Side-chain edits to a nanobody modelled against a CdiI immunity protein

The starting design was a nanobody (VHH) that sat mainly with its CDR1 and CDR3 loops against helices and neighbouring loops of the target, a CdiI immunity protein domain-containing protein from Burkholderiaceae. Every structure and binding outcome here came from a computed prediction, not a measurement.

Target sequence: MHPNESALNSPSEKEAGLNSDNLPWIHSFETYVDFISYVLLSAPDDFPYEDFLRDDQQMNLDKAFDELRNGLVFVETRVKGAEILSRLKSLLDDSFLAYQEGNESTAAHLLQDFEAAVLRASR

Starting nanobody: QVQLVETGGGLVQAGGSLRLSCAASGRLSYFRIVAWFRQAPGTEREFVALIDRDGSTEYADSVKGRFVISRDNDKNMAYLQMNSLKSEDTAIYYCGARAVPPGVDLLDPKAYTYWGQGTQVTVSS

Predicted structure:
């Protein structure tokens, strides 16, 4: 009959706000840019196994693009105008589709265009 | 897809110098952190030095003042200049790289997902 440990089991506010499983890939604009490079190195099928993650947390193409879409919140504060953000979303969607279709070269080129646009918009 | 290859190892007398190179087959600039680790027989791989894309560096206490890490993103190369070598510096030296923040300390080899195959450094007295 010891006191419960409910405080140790409480979900963190980060998990509730950004990702239910507390994946720490992106938490700033700088780590967003790092993550773009990570996807360029790894997509579609070469995502490294990470010892510090559970098996259900391991990265893959679908999760990587979910992170890129959700992480646009860190880019939105730096863009001027809805048209730039709309272009960024279109580049992501087109790159993802190209990877799914097996067009790796096209997909990587689109993601490189996305990276360049993100970096340009932040200035 | 990107591969790292170390060169420049060899046999050198104590007090001597060597320069290790780490060549990336793709864009080194994709990696936020590049690091050197080393492993002597019967030991775990240990941190030597790291360099961030912005040029900031960190060194193990045992090598500080003797070793200098650098990177040249335009040439896709990283380097470890090793001076005043001691017999305890004898090891296989590995280049490691990381694009995104790991869930562990950057001094931990588990932080790094891309590795070269290593180059042997042997310091004779």
């Amino acid at each position: 009959m010891h006191p419960n440990e409910s405080a140790l089991n409480s979900p963190s506010e980060k998990e509730a706000g950004l990702n239910s499983d507390n994946l720490p890939w992106i938490h700033s604009f700088e780590t967003y840019v790092d993550f773009i490079s990570y996807v360029l190195l790894s997509a579609p099928d070469d995502f490294p196994y990470e010892d510090f993650l559970r098996d259900d947390q391991q990265m893959n193409l679908d999760k990587a693009f979910d992170e890129l879409r959700n992480g646009l919140v860190f880019v939105e504060t730096r863009v001027k105008g809805a048209e730039i953000l709309s272009r960024l979303k279109s580049l992501l969607d087109d790159s993802f589709l190209a990877y799914q279709e097996g067009n790796e070269s096209t997909a990587a080129h689109l993601l490189q265009d996305f990276e360049a646009a993100v970096l340009r918009a932040s200035r | 897809q990107v591969q790292l290859v170390e060169t420049g190892g060899g046999l050198v007398q104590a007090g001597g110098s060597l320069r290790l190179s780490c060549a990336a087959s793709g864009r080194l600039s994709y990696f936020r952190i590049v690091a050197w680790f080393r492993q002597a027989p019967g030991t775990e791989r240990e941190f030597v030095a790291l360099i961030d894309r912005d040029g900031s560096t960190e060194y193990a206490d045992s090598v500080k003042g003797r070793f200098v890490i650098s990177r040249d993103n335009d040439k896709n190369m990283a380097y470890l200049q090793m001076n005043s070598l001691k017999s305890e510096d004898t090891a296989i030296y590995y280049c490691g790289a990381r694009a995104v923040p790991p869930g562990v300390d950057l001094l931990d080899p588990k932080a790094y997902t891309y590795w070269g195959q290593g180059t042997q450094v042997t310091v004779s007295s």

Residues are numbered sequentially along each chain, not by an antibody scheme. In CDR1, Tyr30 lay against target Ser37, Leu40 and Leu41 and hydrogen-bonded to Gln112. Binder Phe31 and framework Val2 also met target Leu41. Binder Arg32 formed salt bridges with target Glu30 and Asp34, and Arg53 of CDR2 also paired with Asp34. In CDR3, Arg98 paired with target Glu50, Ala99 and Val100 rested on a largely aromatic patch around target Tyr38, and Pro101 and Thr113 touched target Thr31 and Pro48, respectively. Each candidate was made from, and compared with, the best design so far, called the template.

With Ala99Trp installed, the nanobody was predicted to be a far inferior binder. In the template, this CDR3 alanine set its methyl group against target Tyr38. The tryptophan variant could not be placed reliably on the target, so its contacts were unknown, but the bulky indole probably did not fit where the loop approached the helix.

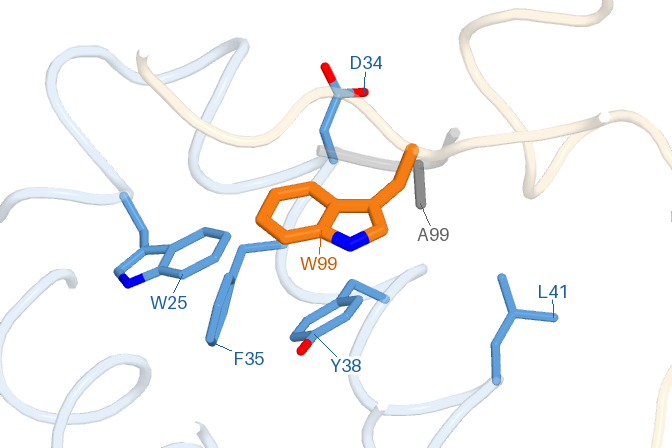
Ala99Trp is shown near target Trp25, Asp34, Phe35, Tyr38 and Leu41, with the old side chain gray, the new one orange and target residues blue. In every panel, a dashed line is a polar contact in that particular model; some don't hold up in repeat predictions, and the text doesn't count them.

The effect of Val100Ile, also in CDR3, was to lower predicted affinity. Isoleucine touched the same target residues as valine (Trp25, Asp34, Phe35 and Tyr38), and binder Pro102 and Val104 gained contact with target Phe52. These contacts did not explain the loss, although the site may have had little room for an extra carbon. Valine was retained.

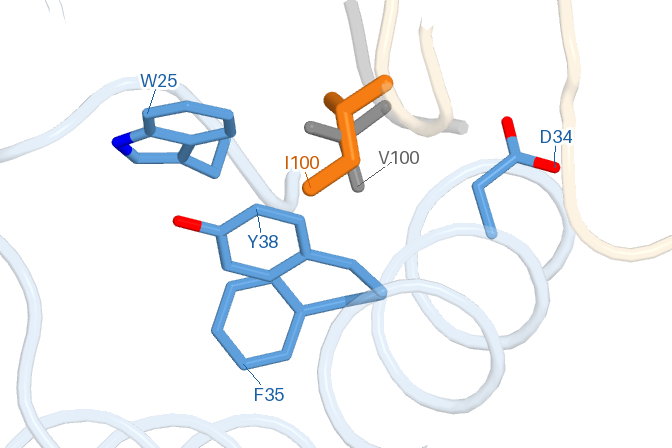
Val100Ile is shown with target Trp25, Asp34, Phe35 and Tyr38.

For the Ser29Ala candidate, the computed verdict was an impaired binder. Neither residue at this CDR1 position made lasting contact with the target, so the interface offered no explanation. The serine hydroxyl may have helped to shape the loop, and it stayed in the template.

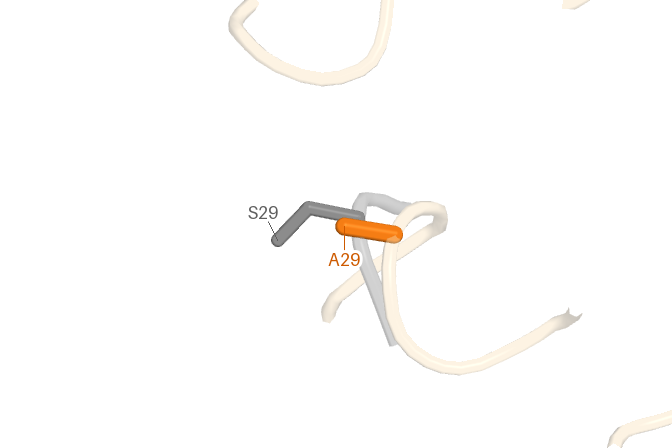
Ser29Ala is shown with no target residue near enough to draw.

Bearing Pro102Ile, the nanobody was predicted to bind more strongly. The CDR3 proline had only grazed target Phe52, whereas isoleucine lay against target Pro24 and Trp25. The binder settled into a different position, and its Val104 gained contact with Phe52. A branched aliphatic chain suits such ring surfaces, though freeing the backbone from proline could also have helped. This candidate became the template.

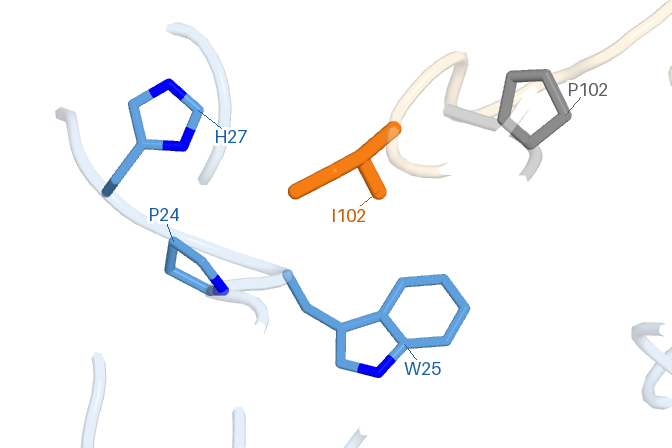
Pro102Ile is shown with target Pro24, Trp25 and His27, the old binder superimposed on the new pose.

With Ile102Thr, modelled binding held about steady. Threonine kept the contact with target Trp25 and exchanged Pro24 for His27 as the pose moved, while binder Arg32 and Val100 gained packing against target Asp34 and Phe35, respectively. Since a smaller, polar residue did about as well, the earlier gain probably owed more to reaching Trp25 or removing proline than to hydrophobicity alone. The template kept isoleucine.

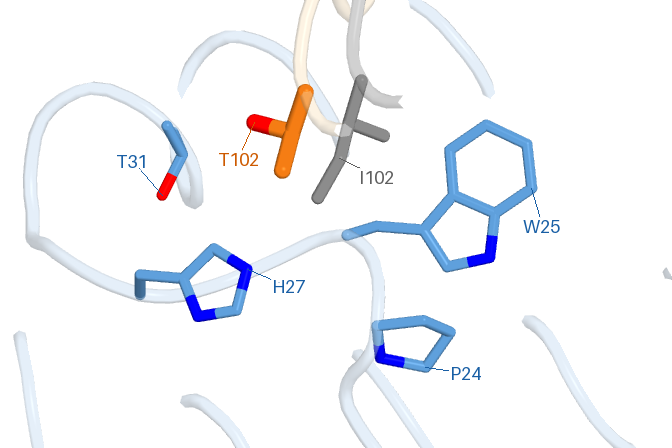
Ile102Thr is shown with target Pro24, Trp25, His27 and Thr31.

Predicted binding to the target, given Gly103Ser, dropped. This CDR3 glycine had made only glancing contact with target Phe52. Serine instead touched target Leu18 and hydrogen-bonded to its backbone, but the binder moved and its Ile102 lost target Pro24. The loop may have needed a backbone shape that glycine adopts more easily, and the edit was set aside.

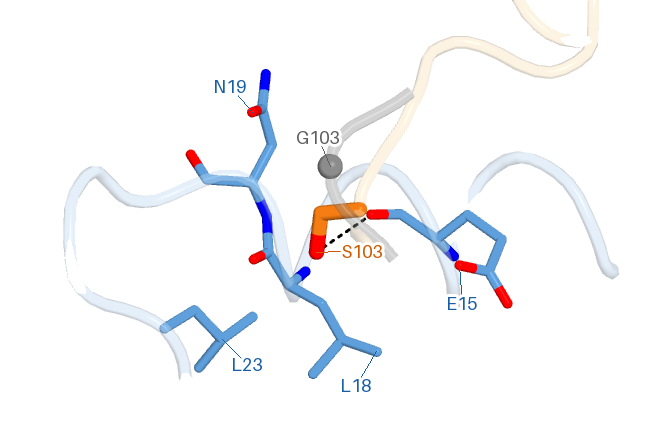
Gly103Ser is shown with target Glu15, Leu18, Asn19 and Leu23, the old binder superimposed on the new pose.

With Arg32His installed in CDR1, the candidate was an inferior binder in the prediction. Arginine had formed salt bridges with target Glu30 and Asp34. In an altered pose, histidine touched and hydrogen-bonded to Asp34 alone. Being shorter and mostly uncharged, it was probably a poorer partner for this acidic surface, and arginine stayed.

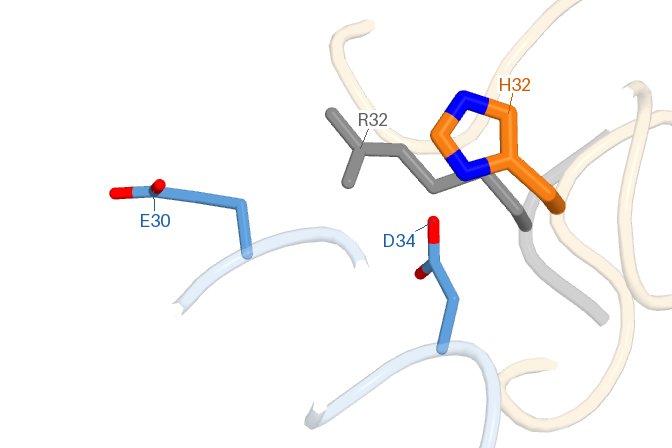
Arg32His is shown with target Glu30 and Asp34.

What Tyr30Arg did to the binder was to lower its expected affinity. Arginine still lay along target Ser37, Leu40 and Leu41, but a salt bridge to Glu115 replaced the hydrogen bond to Gln112. As the binder repositioned, its Tyr114 gained a hydrogen bond to the target Leu41 backbone and its Ile102 lost target Pro24. A flexible, charged chain seemed to cover the leucines less well than an aromatic ring, and the template was unchanged.

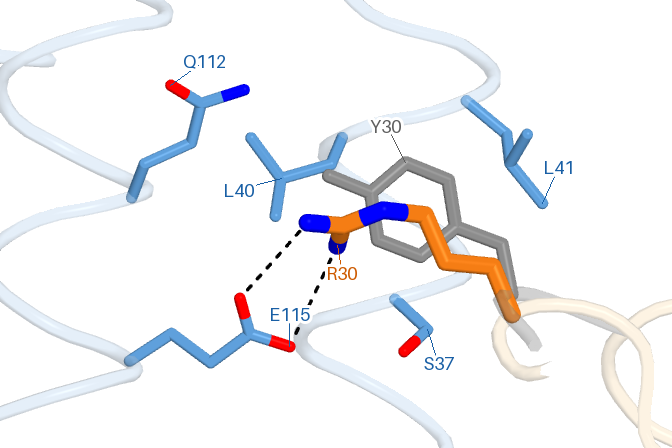
Tyr30Arg is shown with target Ser37, Leu40, Leu41, Gln112 and Glu115.

The predicted verdict on Lys110Leu, in CDR3, was impaired binding. Lysine had just brushed target Asp51, and leucine made no persistent contact. So marginal a contact explained little, but the positive charge may have been attracted to the acidic target loop from a distance. Lysine was kept.

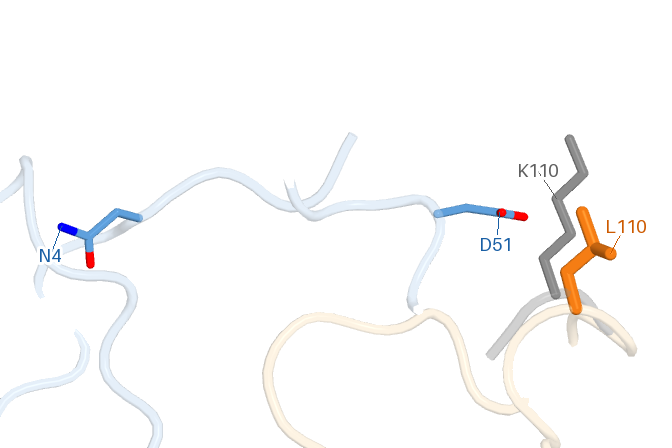
Lys110Leu is shown with target Asn4 and Asp51.

Carrying Val104Tyr, the nanobody bound more strongly in the model. The CDR3 valine had simply rested on target Phe52. Tyrosine preserved that contact and added hydrogen bonds to target Glu50 and the backbone of Asp51. Elsewhere, binder Arg32 gained packing against target Asp34, and binder Ile102 lost target Pro24. A ring tipped with a hydroxyl appeared well matched to a loop offering both aromatic and polar partners. The edit joined Pro102Ile in the template.

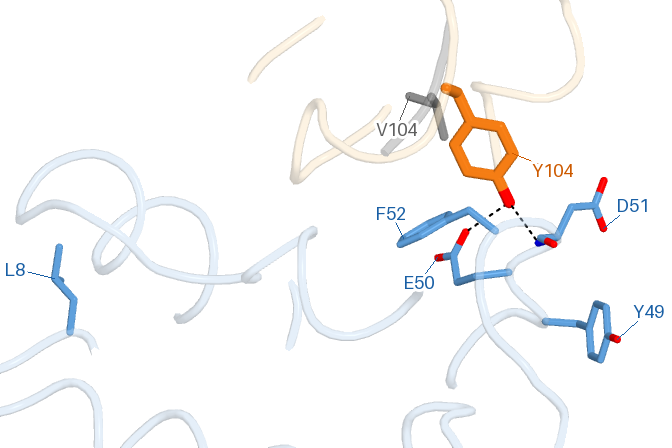
Val104Tyr is shown with target Leu8, Tyr49, Glu50, Asp51 and Phe52.

With Ala99Gly, predicted binding weakened greatly. Removing the methyl group abolished the contact with target Tyr38, and binder Arg32 and Val100 both lost packing against target Asp34. Glycine probably left a gap and loosened CDR3. Together with the tryptophan result, this suggested a site sized for a small side chain, and alanine remained.

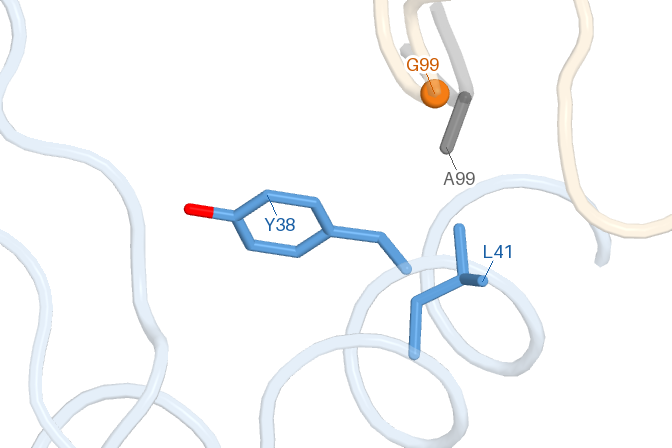
Ala99Gly is shown with target Tyr38 and Leu41.

Given Arg98Ala, computed binding fell. The salt bridge from this CDR3 arginine to target Glu50 disappeared, and alanine had no stable contact. The pose also changed: binder Tyr104 lost its hydrogen bonds to Glu50 and the target Asp51 backbone, bonding to the Asp51 side chain instead. Arginine, which was retained, thus seemed both to complement the acidic loop and to help position the tyrosine.

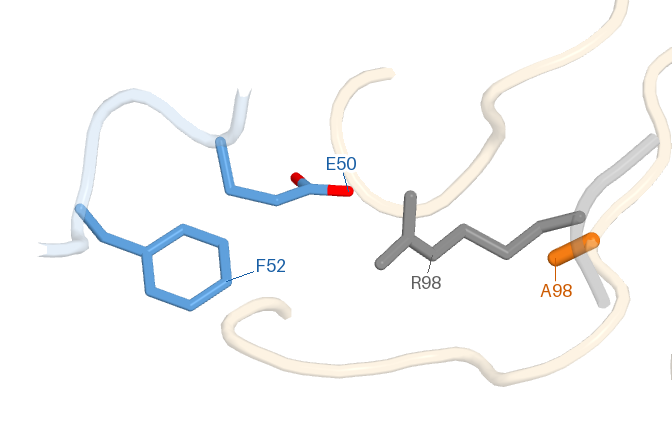
Arg98Ala is shown with target Glu50 and Phe52.

With Tyr30Thr in place, the candidate was expected to be a much poorer binder. Threonine still touched target Ser37 and Leu41, but lost the contact with Leu40 and the hydrogen bond to Gln112. Arginine had also lost that bond, yet had kept Leu40 and cost less. The CDR1 site therefore appeared to reward both reach and a suitable polar tip, and tyrosine stayed.

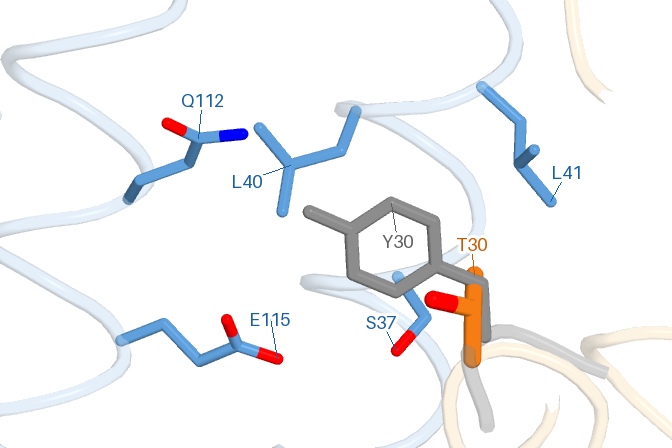
Tyr30Thr is shown with target Ser37, Leu40, Leu41, Gln112 and Glu115.

The effect of Thr113His, near the end of CDR3, was to raise predicted affinity. Like threonine, histidine leaned on target Pro48, but it also hydrogen-bonded to the backbone of target Tyr49. The imidazole presumably offered a flat face to the proline while reaching a backbone group beyond the range of threonine. The edit was carried into the template.

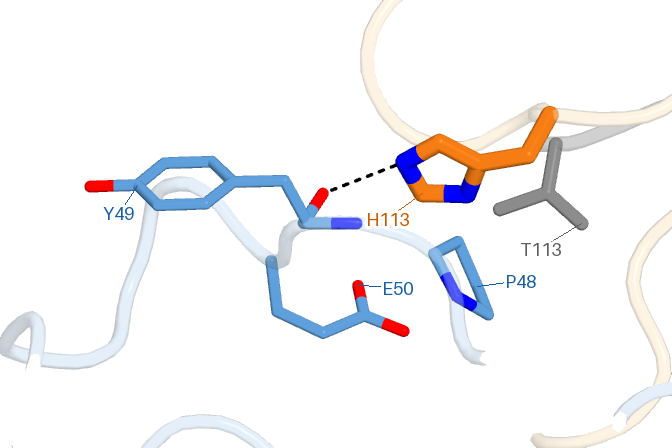
Thr113His is shown with target Pro48, Tyr49 and Glu50, the old binder superimposed on the new pose.

For Pro101Leu, the modelled verdict was a roughly equivalent binder. In the template, this CDR3 proline scarcely reached target Asp34. Leucine met target Lys14 and Glu15, and binder Leu50 and Asp52 gained contact with target Pro11. However, binder Arg32 now lay near the like charge of target Lys14, and binder Val100 lost target Trp25. The gains and costs may have cancelled, and proline was kept.

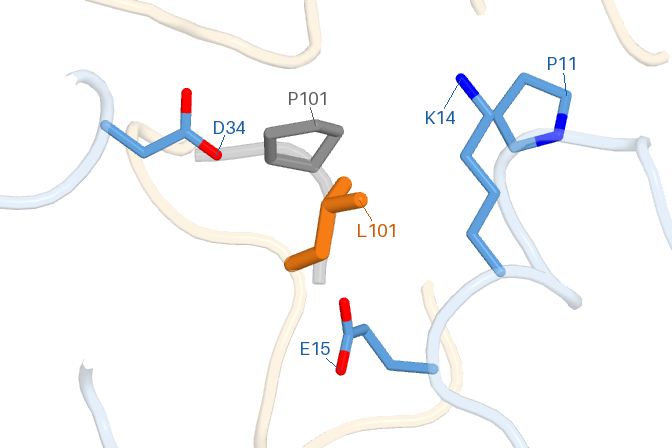
Pro101Leu is shown with target Pro11, Lys14, Glu15 and Asp34.

Bearing Tyr104Met, the nanobody was predicted to bind less strongly. Methionine maintained contact with target Phe52 but lost the hydrogen bonds to Glu50 and the Asp51 backbone, while binder Ile102 regained target Pro24. Both valine and methionine reached Phe52 and fell short of tyrosine, which suggested that the hydroxyl, perhaps with the ring, supplied the advantage. The edit was not adopted.

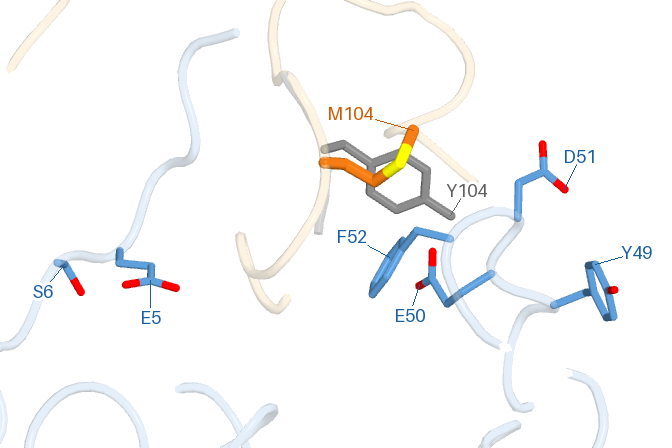
Tyr104Met is shown with target Glu5, Ser6, Tyr49, Glu50, Asp51 and Phe52.

The best design overall was Pro102Ile+Val104Tyr+Thr113His, with all its edits in CDR3. It was predicted to bind far better than the starting nanobody, and its interface was modelled with confidence. That interface also included a salt bridge from binder Arg27 to target Glu115 and a hydrogen bond from binder Tyr114 to the target Leu41 backbone.

Final nanobody: QVQLVETGGGLVQAGGSLRLSCAASGRLSYFRIVAWFRQAPGTEREFVALIDRDGSTEYADSVKGRFVISRDNDKNMAYLQMNSLKSEDTAIYYCGARAVPIGYDLLDPKAYHYWGQGTQVTVSS

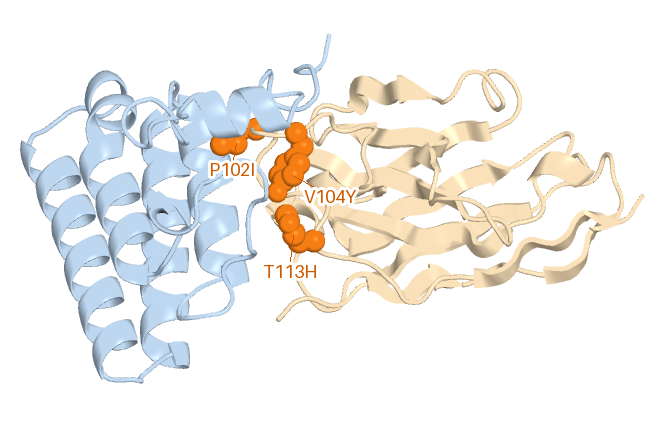
The whole final complex is shown with the target pale blue, the binder pale orange and the side chains that differ from the start as orange spheres.

Against the helical face of this target, the predictions favored a tyrosine at binder position 30 to cover target Leu40 and Leu41 and reach Gln112, and closely sized residues, Ala99 and Val100, on the patch around target Tyr38. They favored arginines at binder positions 32 and 98, opposite target Asp34 and Glu50. Along the target loops, they preferred a branched residue, isoleucine or threonine, at binder position 102 beside target Trp25, and rings that both pack and hydrogen-bond, Tyr104 and His113, against the target stretch from Pro48 to Phe52. They disfavored enlarging binder Ala99 or Val100, removing the Ala99 methyl, replacing Tyr30 or Tyr104 with non-aromatic residues, and giving up positive charge at binder positions 32, 98 or 110. They also favored leaving binder Ser29 and Gly103 in place, although these made little or no contact with the target.